Target, the Altered inheritance of mitochondria protein 19-like protein of Smittium culicis: MTDSNSDTAKTNNLARNDVVAAPQTATSSSSNSKWDTVLKRLDSASTSPYPSIFLSAIHIASIPFSLGGKYPGFPSFLQCAGFAFVFAGGSMALKDDQKLNGTGIITAWSMTWLFFNARKSLKSRRFGPTLLFASVSSIGTLYSQKYIRMQME

Starting design, a 66-residue minibinder: HLSPEEQERKRRIFLFLRAFENGFLKILADGRIAELREAGAPQADVERVKSLAAFIHNFFAFFKPA

Folding the sequences together gives this model.
């Protein structure tokens, strides 16, 4: 009886040692561990709804400036409201764990924004429109790189 | 799993969002075209805006949930 349990315990100890030594068998990922950490942080940011919520918020904040007509370079009221809505829609998709649809929607509308507004914003030479441009371009790039990686695999 | 009521609410929100996006894209394109025509821009510039709008519209077609 005890000898049979002793053999089982030895086998379990060897299996436990193999499990405990699993960090040793992580040789395949040792050179990739820093890269894996960078990819995880990038992936977390690019699938988070918060950057898209920020894009929506800055467009909402831009509405008073676009209504007055005193601040050239801002998108029109309709553009500010429309882009605020579509970026909020993209963030809702990300909250619903629709990573492909969310990143793609935000990418497409960021590209649309740049096609229609980038030249005007940059030529205005003003802080507000330039901030919009910088925010859309940087956050759009963040989501577009994730969208492209998901499309590639 | 979502309840049937939540699934229907999300479906209605998605359909409304899609309709708004299509209308918004058309408004952007028409506004730009009107600006180009008032400035006396060549017809080629107008066609570029129309082609760009069509490309963006087709790109959005990939984002249907069904």
């Amino acid at each position: 009886m005890t000898d049979s349990n002793s053999d089982t315990a030895k086998t379990n100890n060897l299996a436990r040692n193999d499990v405990v030594a699993a960090p040793q068998t992580a040789t395949s990922s040792s050179s990739n561990s820093k890269w894996d950490t960078v990819l995880k942080r990038l992936d977390s940011a690019s699938t988070s709804p918060y950057p898209s919520i920020f894009l929506s918020a800055i467009h909402i904040a831009s509405i008073p400036f676009s209504l007055g007509g005193k601040y050239p370079g801002f998108p029109s009221f309709l553009q500010c409201a429309g882009f605020a809505f579509v970026f909020a829609g993209g963030s809702m998709a990300l909250k619903d764990d629709q990573k492909l649809n969310g990143t793609g929607i935000i990418t497409a509308w960021s590209m649309t924004w740049l096609f229609f507004n980038a030249r005007k914003s940059l030529k205005s030479r003003r802080f507000g429109p330039t901030l919009l441009f910088a925010s859309v371009s940087s956050i759009g790039t963040l989501y577009s790189q994730k969208y492209i990686r998901m499309q590639m695999e | 799993h979502l309840s049937p009521e939540e699934q229907e609410r999300k479906r209605r929100i998605f359909l409304f969002l899609r309709a708004f996006e299509n209308g918004f894209l058309k408004i952007l394109a028409d506004g730009r075209i009107a600006e180009l025509r008032e400035a006396g821009a060549p017809q080629a510039d107008v066609e570029r805006v129309k082609s760009l709008a069509a490309f963006i519209h087709n790109f959005f077609a990939f984002f249907k949930p069904a």

The site is largely helical and hydrophobic. It includes the target's aromatic F83, F85, W109, F115, F116 and Y147, the small G82, G104 and A108, and polar residues such as D96, Q98 and N101. All structures here are predicted, and every statement about binding comes from scoring their interfaces, with nothing measured. Each candidate is compared with the reference, the best design so far, which is initially the starting design.

## L28Y

Problem: What does L28Y, in the binder's first helix, do?

Solution: It is predicted to weaken binding and is dropped. Neither design can be placed reliably on the target, so contacts cannot explain the loss.

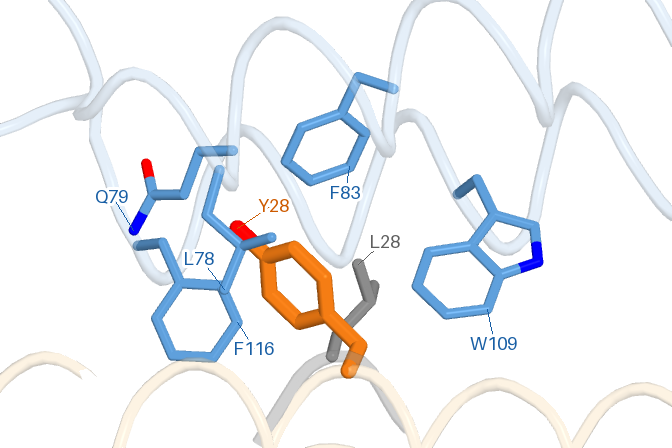
L28Y near target F83, W109 and F116, with the old binder laid onto the new pose, the old side chain gray, the new one orange and target residues blue. In every panel, a dashed line is a polar contact in that particular model; some don't hold up in repeat predictions, and the text doesn't count them.

## E21Q

Problem: Does it matter if E21Q removes a negative charge from the first helix?

Solution: The substitution is predicted to be neutral, and E21 stays. The binding mode is uncertain with either acid or amide, so this says little about the charge.

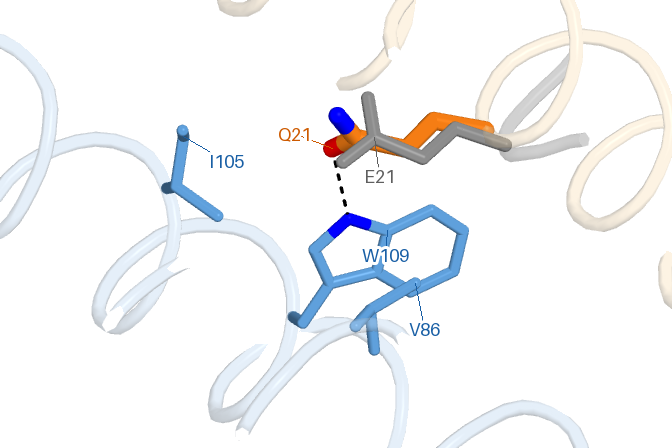
E21Q with target V86, I105 and W109.

## F60W

Problem: How does a larger ring in the second helix, F60W, fare?

Solution: Predicted binding is about the same. Where the reference has no dependable placement, W60 lies against target W109 and T112 and hydrogen-bonds to T112. These contacts bring no clear advantage, and the reference stands.

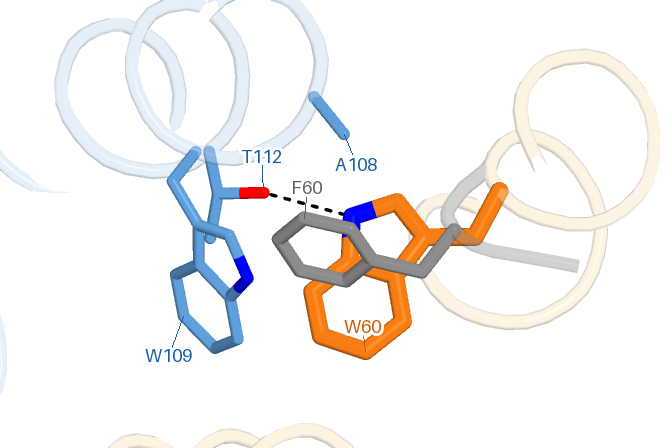
F60W with target A108, W109 and T112, the old binder laid onto the new pose.

## F59S

Problem: What if F59S trades a second-helix ring for a small polar group?

Solution: Affinity is expected to change little, and F59 is retained. S59 makes no consistent contact with the target. Since the reference itself docks uncertainly, there may be little interaction to lose.

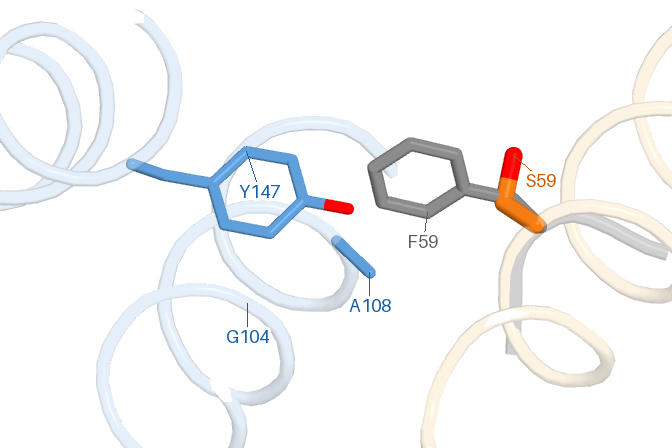
F59S with target G104, A108 and Y147.

## F60I

Problem: What comes of a branched aliphatic side chain in the second helix, F60I?

Solution: It is expected to enhance affinity, and this candidate becomes the reference. The previously uncertain complex now has a defined arrangement, with I60 against target W109. Isoleucine may fit beside that bulky ring more easily than phenylalanine or tryptophan does.

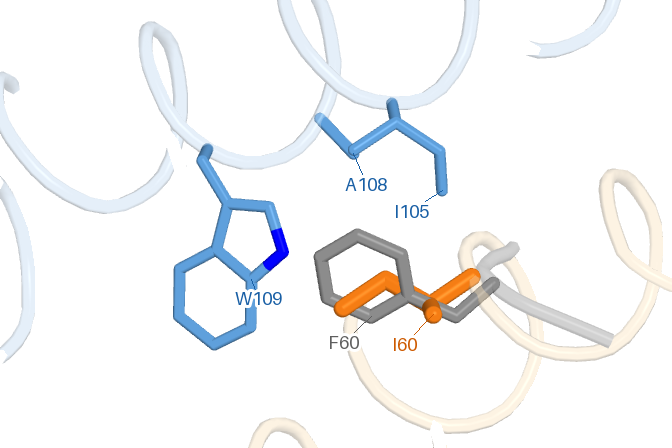
F60I with target I105, A108 and W109.

## F24L

Problem: With F60I carried forward, what is the effect of F24L in the first helix?

Solution: Predicted binding is much weaker. F24 sits among target Q79, G82, F83 and W109, whereas the leucine candidate has no reliable placement. A broad ring probably covers the space over glycine and meets the neighbouring aromatics in a way leucine cannot.

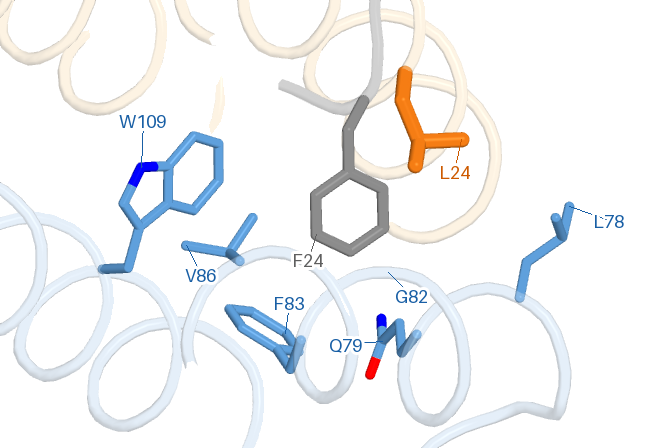
F24L with target Q79, G82, F83 and W109.

## F24N

Problem: How does a polar amide, F24N, do at the same position?

Solution: It is predicted to destabilize the complex greatly, so F24 remains. The ring's contacts around target G82 and F83 give way to uncertain docking. Together with leucine, this suggests that the hollow needs a large aromatic group.

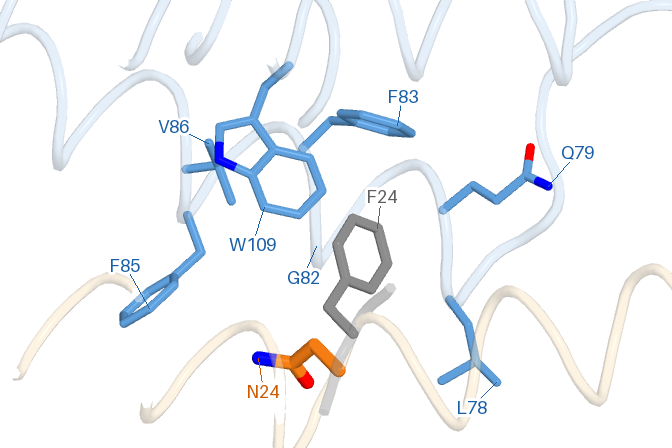
F24N with target Q79, G82, F83 and W109.

## I27W

Problem: What happens when I27W adds bulk to the first helix?

Solution: A large drop in affinity is expected, and I27 is kept. Isoleucine only grazes target L78, yet with tryptophan the binding mode becomes unclear. The indole may be too large for this edge of the interface.

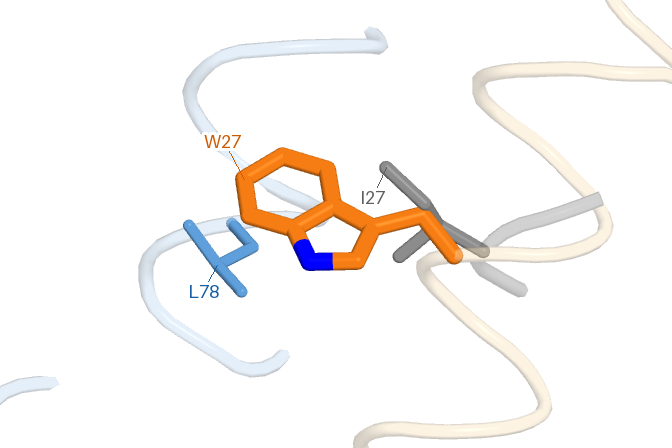
I27W with target L78.

## I60K

Problem: How does the second helix respond to a positive charge, I60K?

Solution: The change is predicted to be neutral, so I60 stays. Like isoleucine, lysine rests against target W109, presumably through its hydrocarbon stem. Binder F55 and I56 also gain packing with target M111, and binder F59 with target T107, without a net benefit.

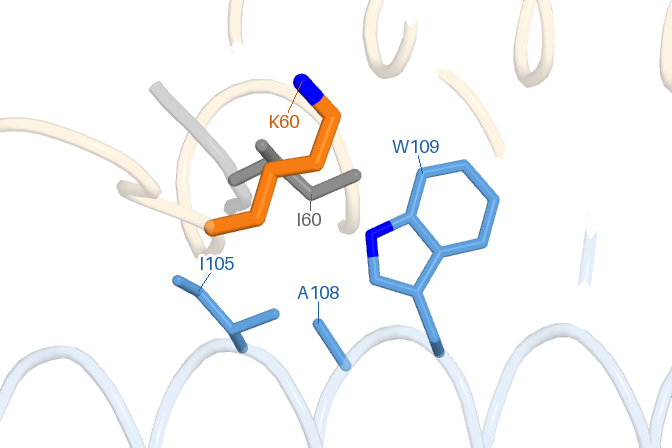
I60K with target I105, A108 and W109.

## R32A

Problem: What follows when R32A trims a first-helix arginine to a methyl group?

Solution: This is predicted to be strongly deleterious and is set aside. R32 lies against target F116, and the alanine candidate lacks a settled position. Arginine's long chain and flat, charged tip suit an aromatic partner that alanine probably cannot reach.

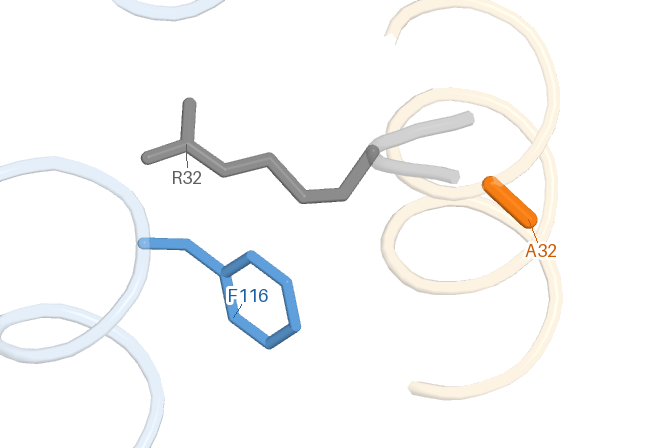
R32A with target F116, the variant laid onto the earlier design's pose.

## E21D

Problem: What does a shorter acid in the first helix, E21D, do?

Solution: It is expected to reduce affinity and is not kept. In the reference, E21 both touches and hydrogen-bonds to target W109, while with aspartate the placement is doubtful. The charge is unchanged, so reach is a likely cause, though aspartate also favors helices less.

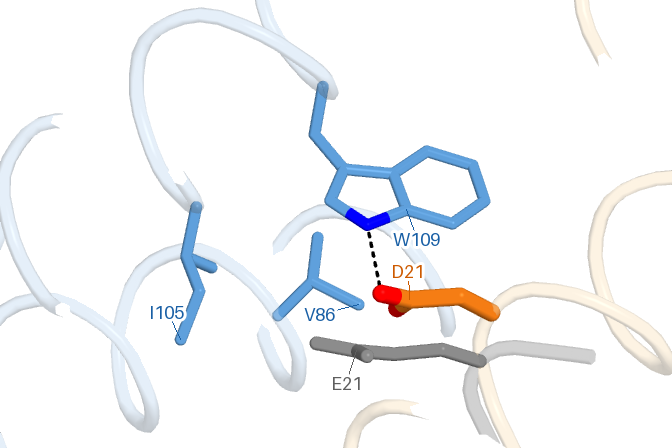
E21D with target V86, I105 and W109.

## A29L

Problem: How does a larger hydrophobic group in the first helix, A29L, compare?

Solution: Predicted binding is far weaker, and A29 stays. Alanine just brushes target F116, and the leucine candidate cannot be docked with confidence. There may be room here only for a small side chain.

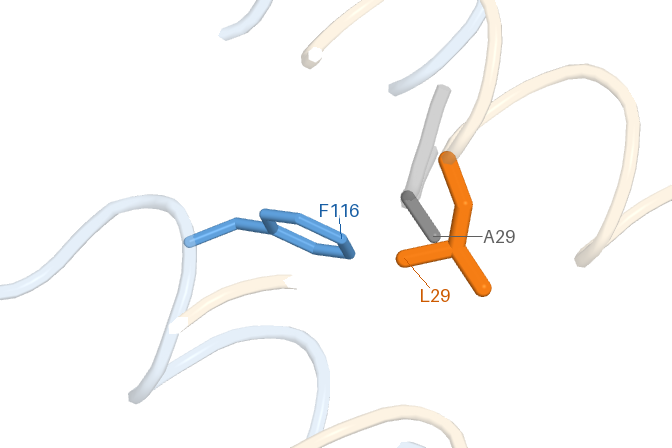
A29L with target F116.

## F55M

Problem: What if F55M replaces a second-helix ring with a flexible chain?

Solution: It is predicted to destabilize the complex and is dropped. F55 makes only marginal contact with target M111, which does not explain why the arrangement becomes uncertain with methionine. The ring might help support the binder's own structure.

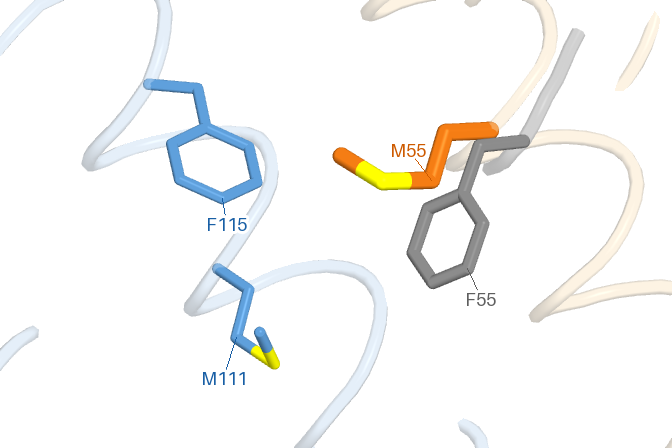
F55M with target M111 and F115.

## L52F

Problem: What is the effect of introducing a ring into the second helix with L52F?

Solution: It is predicted to strengthen binding greatly and joins F60I in the reference. L52 contacts target F115, whereas F52 spans M111, T112, F115 and F116. The larger, flat side chain appears to fill this aromatic-rich patch more fully. Elsewhere, binder V49 now meets target F116, and the backbone of binder K64 hydrogen-bonds to target N101.

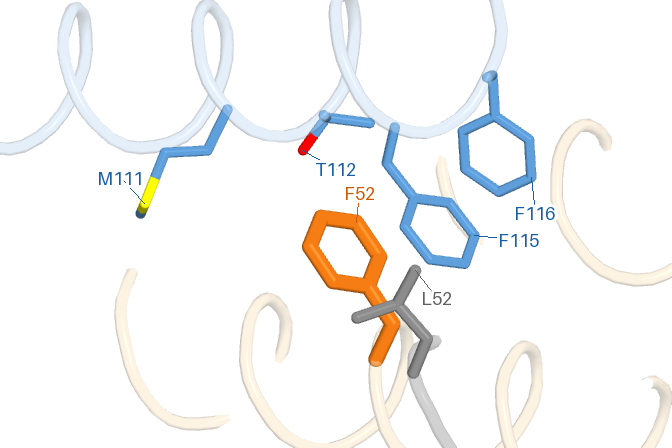
L52F with target M111, T112, F115 and F116.

## A66P

Problem: Does A66P, in the binder's C-terminal loop, make a difference?

Solution: It is predicted to be beneficial and is carried forward. Alanine and proline both lie against target Q98, so the contacts do not explain the gain. Proline's restricted backbone may steady the tail.

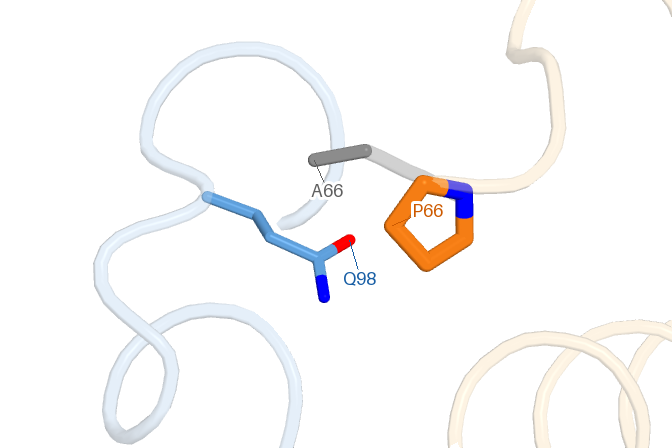
A66P with target Q98.

## L17F

Problem: How does exchanging leucine for a ring in the first helix, L17F, turn out?

Solution: Predicted binding is essentially unchanged, and L17 is retained. Leucine touches target F85, while phenylalanine also reaches V86, G89 and I105, and binder K10 gains a salt bridge with target D96. Why these added contacts yield no advantage is unclear.

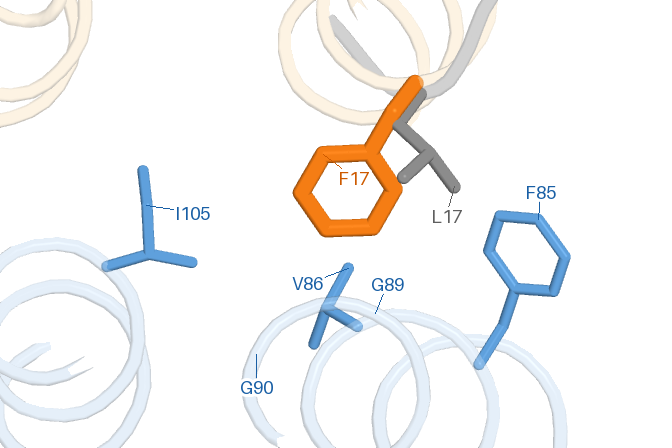
L17F with target F85, V86, G89 and I105.

## The resulting design

The best design, L52F+F60I+A66P, has far stronger predicted binding than the start: HLSPEEQERKRRIFLFLRAFENGFLKILADGRIAELREAGAPQADVERVKSFAAFIHNFIAFFKPP

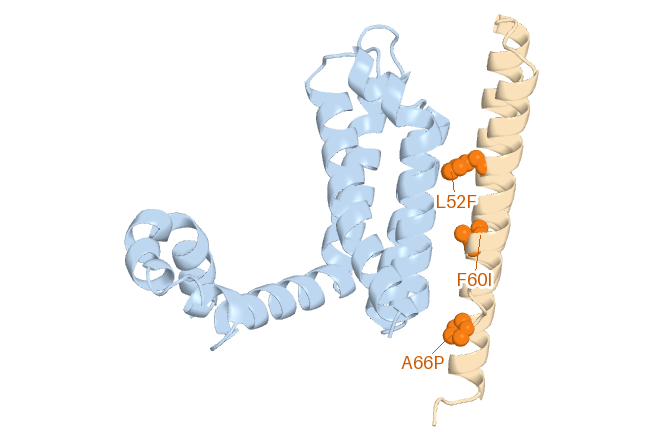
The whole final complex, with the target pale blue, the binder pale orange and the side chains of L52F+F60I+A66P as orange spheres.

## What the target wants from a binder

The predictions favor a mostly hydrophobic face on two helices, with aromatic anchors at binder positions 24 and 52. F24 covers target G82 beside F83 and W109, and F52 occupies the patch formed by target M111, T112, F115 and F116. Binder F16, L17 and F20 extend the interface over target F85, while binder F59 and F63 meet target G104 and Y147.

Long polar side chains are favored at binder positions 21 and 32. E21 reaches target W109, and R32 lies against target F116 and, in the final model, hydrogen-bonds to its backbone. At position 60, the non-aromatic isoleucine and lysine serve about equally well, and proline is preferred to alanine at 66.

The predictions argue against shrinking binder F24 or R32, shortening E21, or adding bulk at I27 and A29. They also disfavor methionine at 55 and, in the starting background, tyrosine at 28. Extra contacts alone, as with L17F, need not improve predicted affinity.